Mutating a minibinder against thiamine diphosphokinase

The target is thiamine diphosphokinase from Actinomycetota.

Target sequence: METNRWAIVLAGGDAVRPELAHRIPSDAYVVAADSGLAQAQMLGIPVDAVIGDFDSADPTLVDMARESGAAIHEHPTDKDATDLELALRHAVDAGYERILLVGGTGGRLDHFLANALVLASAELAPRDIEWLVGDSRLMVVRRHVDIHGSPGDLVTLLAVGGPAVGVATEGLKWPLHGASLATGSTQGVSNELTGDHAIVELEAGTLLVIHTLLRSEV

Starting binder: MSKKEKLKKAADAYMELIANYGVTGNKEGLEEKVEKASEGYSEEEKENIDFFKFQVYRLMKAPSEKRKNKAKQAYLYLKLNLKKQVKKL

Backbone model:
């Protein structure tokens, strides 16, 4: 079984930019979480599955997906997990080791924070997890990540779920050499790429690594 | 021809191409026909078309019911998006 393919999870919220369609692998397995089906329609991306209680999903889009052969997984409203959690679990159960979240932003601070924490949960380890948010890419890092960009791009390191131990970086303006980053530490905030490539590694724990493209007006 | 009429004509052309392929199974010249049907679209509309064209290309290389269904879904999304854009004009 080929495990290099991405599972794409589309979540609701503010409409994503149409240009994001170019960043989604064309052979990806695509799961829409409830109202995330509207993102799929807007981006023109066919879905393989739709998951949720469908209290906010457009019933016309759900019917279209069903008629097109997508798997429809309807869950009761008294479930213990959010639609996003259920969609992520679906991708895990289908054997995907690479998961990209698109959407899931807008209005509510609590939903944004909950989504970021869900992505970092131990249940998803050791998978490659990424979230595209505006000009930022959030990566869940447990061992190693390569960052490709331009000099001056912002790179923020946040420890979640406990301390990140043995943190070492290359290609950043303020390097770390086996450092320990506690949860809540701001030591890793607003670091910068010095060239077109950086490496972040750690021996234990979990980092949220957030790469933000810098405006090129320098 | 108005932009509304151009968009409707392009959508009809894509529907006709997919329907003909589904009936006949004939791949001959289909790639060129898909490219020609897309020439009336704006750059933003071409982003939606590129994903649809990829689904058609995959279907042509290795036909399957799953690939046929994904191509149909992508087409339906393209048609819906074009109708919304026509209404804004």
């Amino acid at each position: 079984m080929e495990t290099n393919r991405w599972a794409i999870v589309l979540a609701g919220g503010d409409a994503v930019r149409p240009e994001l369609a170019h960043r989604i692998p064309s052979d990806a397995y695509v799961v829409a979480a409830d109202s995330g089906l509207a993102q799929a329609q807007m981006l023109g991306i066919p879905v393989d599955a739709v998951i949720g209680d469908f209290d906010s999903a457009d019933p016309t889009l759900v019917d279209m997906a069903r008629e097109s052969g997508a798997a429809i997984h309807e869950h009761p409203t008294d479930k213990d997990a959010t639609d996003l959690e259920l969609a992520l679990r679906h991708a895990v159960d289908a054997g995907y080791e690479r998961i990209l979240l698109v959407g899931g932003t807008g209005g509510r601070l609590d939903h944004f924070l909950a989504n970021a924490l869900v992505l970092a949960s131990a249940e998803l380890a050791p998978r490659d997890i990424e979230w595209l948010v505006g000009d930022s890419r959030l990566m869940v890092v447990r061992r190693h990540v390569d960052i490709h960009g331009s000099p001056g791009d912002l790179v923020t390191l946040l420890a979640v779920g406990g301390p990140a131990v043995g943190v070492a970086t290359e290609g950043l303006k303020w390097p770390l050499h086996g450092a320990s980053l506690a949860t809540g530490s701001t030591q890793g905030v607003s670091n910068e790429l010095t060239g077109d490539h950086a490496i972040v590694e750690l021996e234990a724990g979990t980092l949220l690594v957030i790469h933000t493209l810098l405006r090129s007006e320098v | 021809m108005s932009k509304k009429e151009k968009l409707k004509k392009a959508a009809d052309a894509y529907m006709e191409l997919i329907a003909n392929y589904g009936v006949t199974g004939n791949k001959e010249g289909l790639e060129e026909k898909v490219e020609k049907a897309s020439e009336g679209y704006s750059e933003e509309e071409k982003e939606n078309i590129d994903f649809f064209k990829f689904q058609v290309y995959r279907l042509m290389k290795a036909p399957s019911e799953k690939r046929k269904n994904k191509a149909k879904q992508a087409y339906l999304y393209l048609k819906l998006n074009l109708k919304k854009q026509v209404k804004k004009l």

All structures and binding effects described here are computed by a model, not measured.

1. Binder E44, in helix 3, has no steady contact with the target. In predicted binding, is E44D an improvement or a regression over the starting design? Neither; it performs on par. The model cannot place this variant with confidence, so the tie says little about the shorter acid. The starting design remains the current lead.

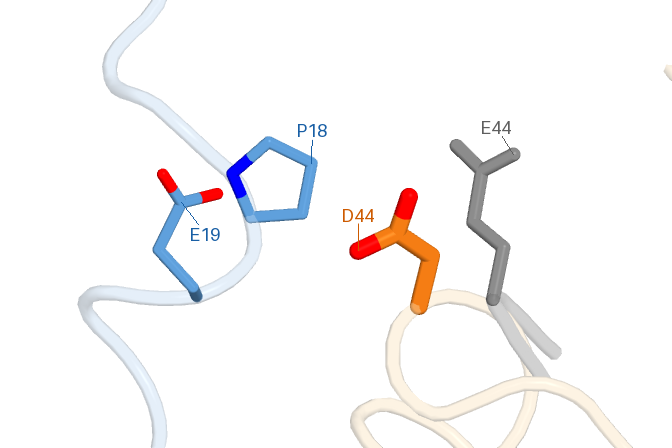
E44D near target P18 and E19, with the old side chain gray, the new one orange and target residues blue. Dashes in these pictures mark polar contacts in a single prediction; the description keeps to bonds found in a majority of the models.

2. Binder K70, in helix 4, rests on target P46 and forms a salt bridge with target D48. Does K70T gain or lose predicted affinity? It loses affinity. No reliable pose emerges, but a short, neutral threonine presumably cannot replace the charge pair.

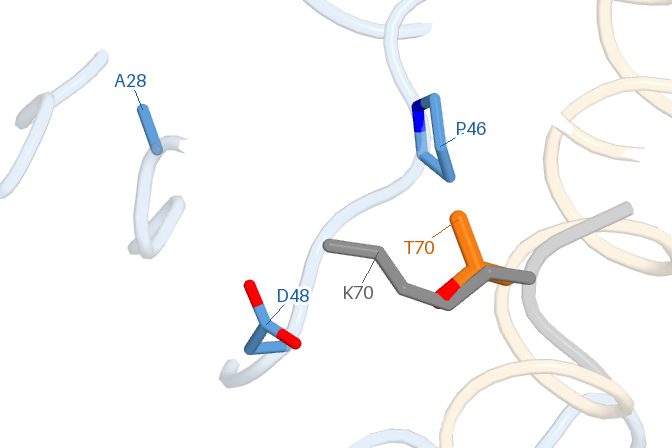
K70T laid onto the earlier design's pose, with target A28, P46 and D48.

3. Binder F51, in helix 3, lies against target I45 and P46. Is F51L expected to make the binder less effective? No, about equally effective, and it is not kept. Leucine touches target G44 instead. Binder E44 reaches target P18, while binder A74 and Y77 lose target P46 and M64, respectively. These changes may roughly cancel.

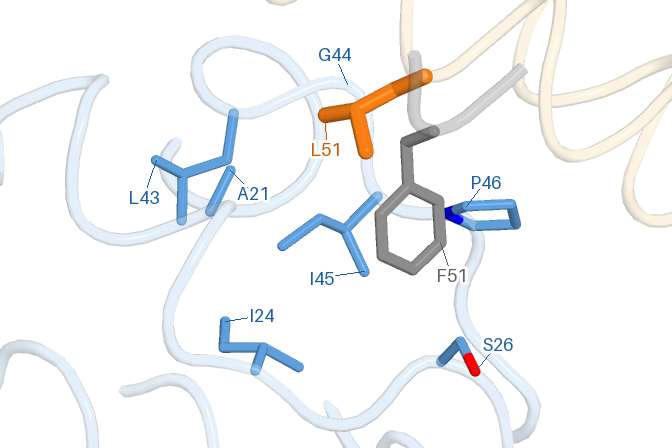
F51L with target residues including G44, I45 and P46.

4. Binder L76, in helix 4, touches target M64. Is modelled binding stronger or weaker with L76K? Much stronger, and this variant becomes the current lead. Lysine keeps the M64 contact and adds a salt bridge to target E67, probably helping because its hydrocarbon stem suits the methionine while its charged tip suits the acid. The pose also shifts: binder F51 moves from target I45 and P46 to L43, binder F54 meets target H22, and binder Q55 hydrogen-bonds to the target L43 backbone. Binder E47 no longer sits near the like charge of target E19.

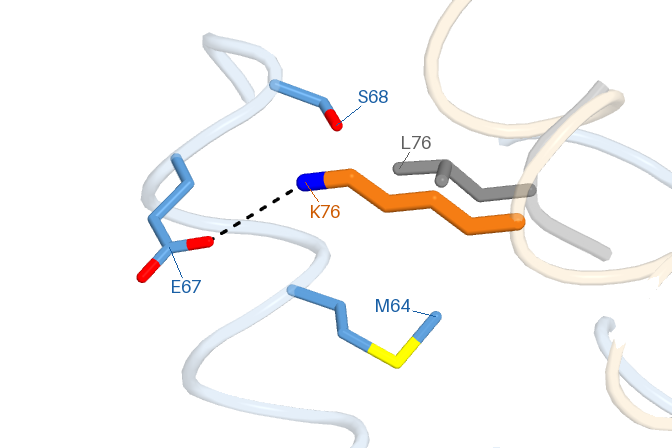
L76K with target M64, E67 and S68.

5. Binder K84, in helix 4, hydrogen-bonds to target Q41 in the starting design but now lacks a steady partner. Which is predicted to bind more tightly, K84E or the current lead? The current lead, by a wide margin. The variant has no dependable pose. Reversing the charge may be costly against this acid-rich target, though no specific contact explains the drop.

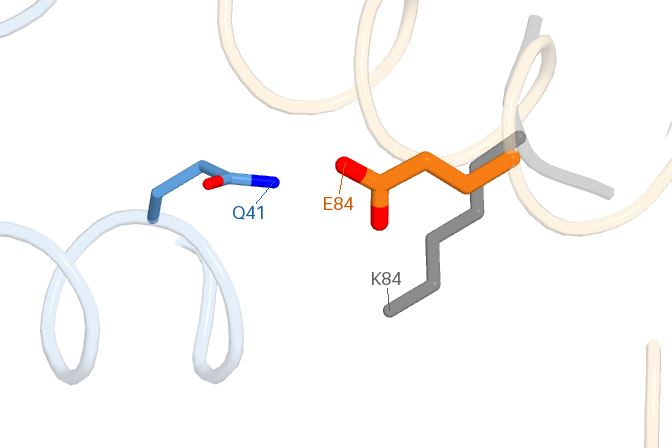
K84E with target Q41.

6. Binder F54, in helix 3, leans on target H22. Is F54Y a computed improvement or a regression? A large regression. The model finds no convincing placement for the variant. Tyrosine adds only a hydroxyl, so the site may lack either room or a hydrogen-bond partner for it.

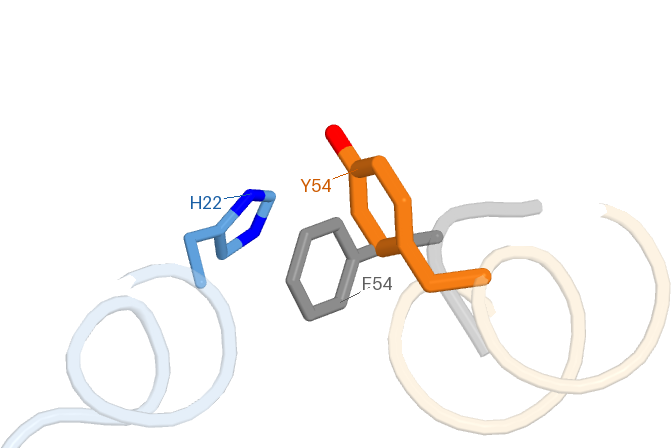
F54Y with target H22.

7. Binder Q55, in helix 3, hydrogen-bonds to the target L43 backbone and touches target G44. Is Q55R predicted to gain or lose affinity? Neither; it is about unchanged, and Q55 stays. Arginine makes the same contacts, and binder K61 now meets target S26. Either side chain can donate a hydrogen bond, which may be what matters here.

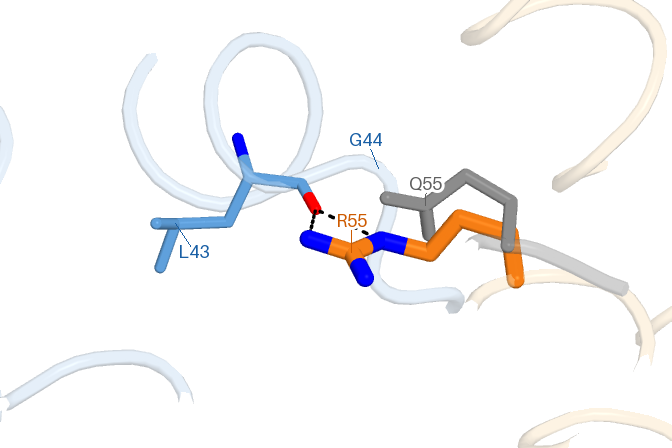
Q55R with target L43 and G44.

8. Binder R58, in helix 3, hydrogen-bonds to the backbone of target I24 and P25 and lies against target S26 and I45. Does R58K make the binder less effective in the model? Yes, far less effective. Its pose is uncertain. Lysine preserves the charge, so the loss suggests a need for arginine's broad guanidinium group, which can bridge neighboring backbone carbonyls.

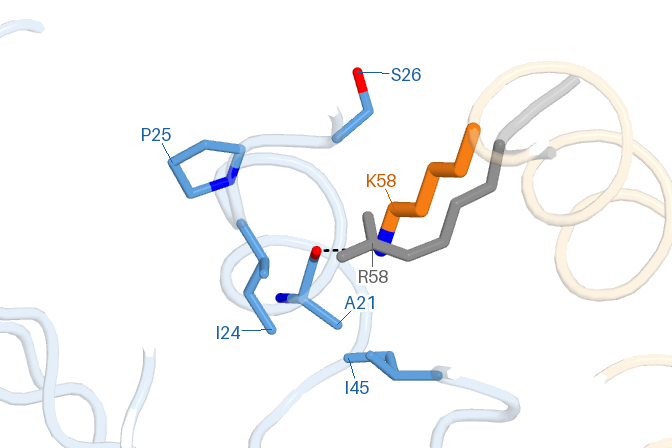
R58K with target A21, I24, P25, S26 and I45.

9. Binder P63, in the loop between helices 3 and 4, contacts target D27. Is predicted binding stronger or weaker with P63R? Much weaker. Arginine finds no steady partner, even in the acidic D27. Binder F51 and Q55 lose their hold on target L43, and new helix 3 contacts with target P18, A21 and S26 apparently fail to compensate.

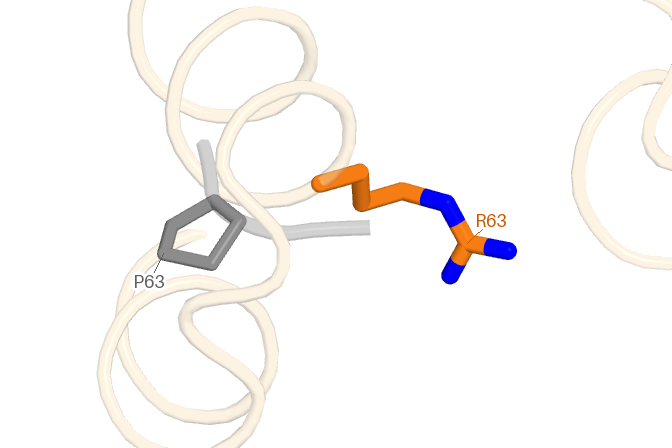
P63R, with the old binder laid onto the new pose and no target residue close enough to draw.

10. Binder K76 touches target M64 and pairs with target E67. Which is expected to bind more tightly, K76N or the current lead? The current lead, by far. Asparagine keeps the M64 contact but loses the salt bridge, and the pose shifts, undoing the helix 3 contacts gained in trial 4. Leucine and asparagine both reach M64, so lysine's advantage probably lies in its charge.

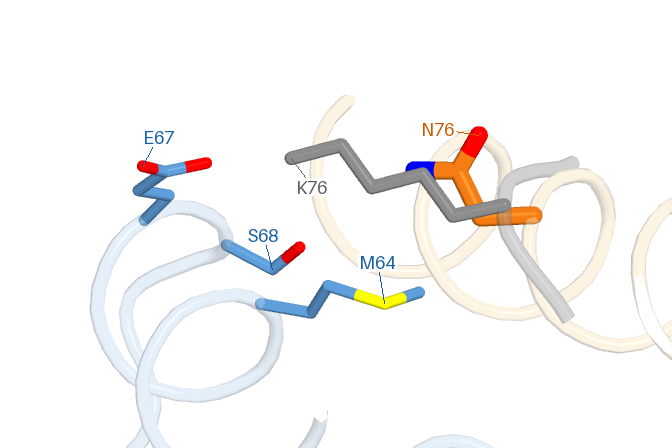
K76N with target M64, E67 and S68.

11. Binder K61, in helix 3, only grazes target S26 and D27. For predicted binding, is K61N an improvement or a regression? A large improvement, making L76K+K61N the current lead. Asparagine is just as loosely engaged with those residues, so the contacts do not explain the gain.

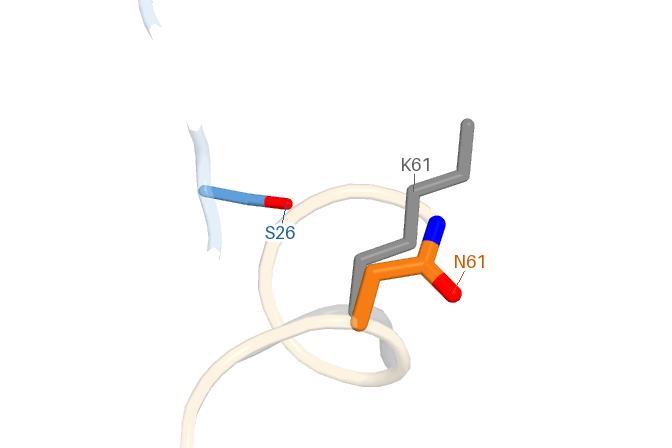
K61N with target S26.

12. Binder N69, in helix 4, sits against target S68 and hydrogen-bonds to its backbone. Does N69D gain or lose modelled affinity? It loses a great deal. The variant cannot be placed reliably. Aspartate has a similar shape but lacks the amide's hydrogen-bond donor, and its charge may be unwelcome near target E67 and D48.

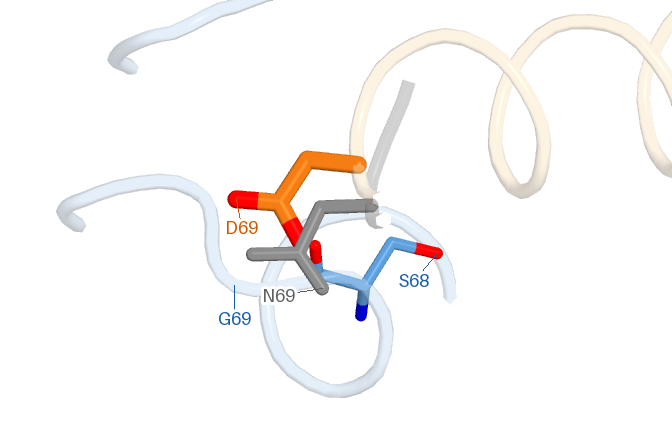
N69D laid onto the earlier design's pose, with target S68 and G69.

13. Binder Y77, in helix 4, covers target A40, Q41, G44 and I45. Is Y77H predicted to make the binder less effective? Yes, much less. The model settles on no clear pose, but the smaller, more polar histidine ring probably covers this patch poorly.

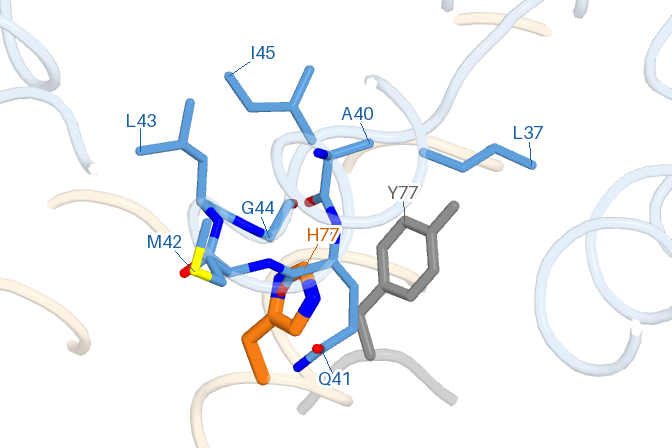
Y77H laid onto the earlier design's pose, with target residues including A40, Q41, G44 and I45.

14. In the current lead, binder P63 touches target R5 as well as D27. Is computed binding stronger or weaker with P63D? Neither; it is about equal, and proline stays. Aspartate hydrogen-bonds to D27 through its backbone, and helix 3 gains contacts with target P18, A21 and H22. Binder E65 loses its salt bridge to target R5, and binder Q73 its packing against target V47, perhaps offsetting the gains. The positive R5 might explain why aspartate is tolerated and arginine is not, although the two trials start from different leads.

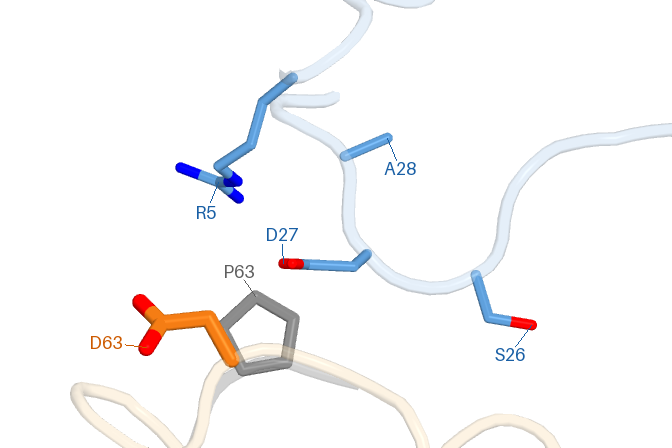
P63D with target R5, S26, D27 and A28.

15. Binder K66, in the same loop, makes only glancing contact with target D48. Which binds more tightly in the model, K66I or the current lead? The current lead does, by a large margin. Isoleucine also just brushes D48, and although helix 3 gains contacts, the bridge from binder E65 to target R5 disappears. P63D loses that bridge without a net penalty, so removing a positive charge near D48 may matter more.

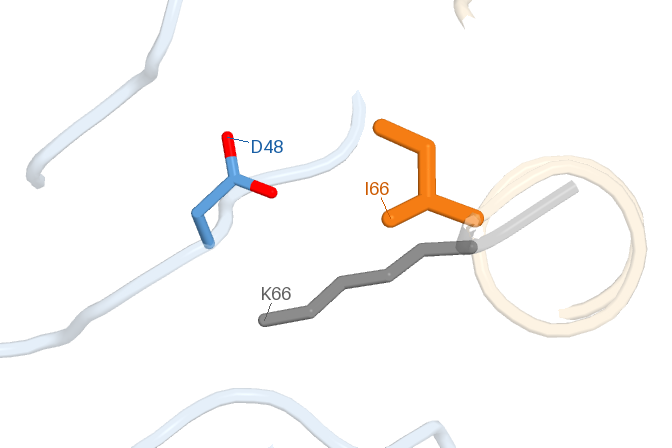
K66I with target D48.

16. Binder N61 lies at the fringe of target S26 and D27. Is N61Y a predicted improvement or a regression? A regression. Tyrosine hardly engages them either, while binder Y77 gains contact with target M64. Asparagine outperforms both lysine and tyrosine, perhaps because it is smaller, but the contacts offer no clear reason.

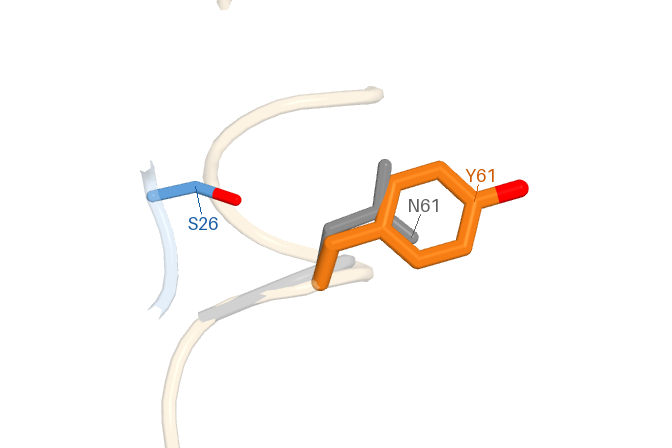
N61Y with target S26.

The best design overall is L76K+K61N. It is predicted to bind far better than the starting design, and its interface is modelled with confidence.

Final binder: MSKKEKLKKAADAYMELIANYGVTGNKEGLEEKVEKASEGYSEEEKENIDFFKFQVYRLMNAPSEKRKNKAKQAYKYLKLNLKKQVKKL

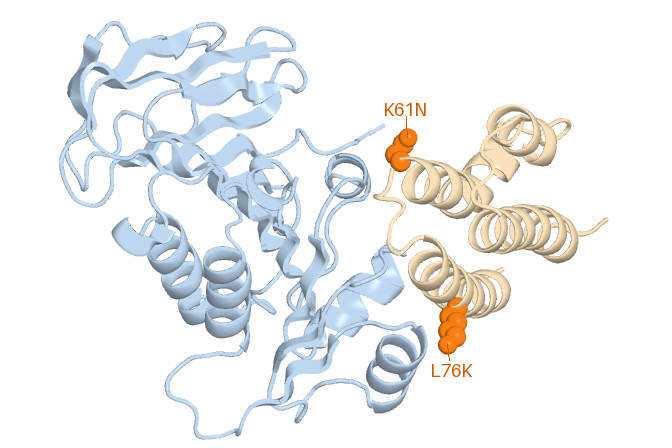
The whole final complex, with the target pale blue, the binder pale orange and the changed side chains, N61 and K76, as orange spheres.

The predictions favor a binder that sets helices 3 and 4 against the target's G44 to D48 loop and its surroundings. On helix 4, they favor lysines at 70 and 76 to pair with target D48 and E67, a neutral amide at 69 for the target S68 backbone, and a large aromatic ring at 77. Binder Q73 and N81 add hydrogen bonds to the target backbone, and binder L80 adds packing, though these positions are untested.

On helix 3, the predictions favor phenylalanine at 54 against target H22, arginine at 58 for the backbone of target I24 and P25, and asparagine at 61. Position 55 accepts glutamine or arginine as a donor, and 51 tolerates leucine, at least in the starting design. In the loop, 63 takes proline or aspartate.

The changes to avoid are removing the positive charge at binder positions 66, 70 or 76, introducing an acid at 69 or 84, and placing arginine at 63, tyrosine at 61 or histidine at 77. Even conservative swaps need care, since F54Y and R58K both sharply weaken predicted binding.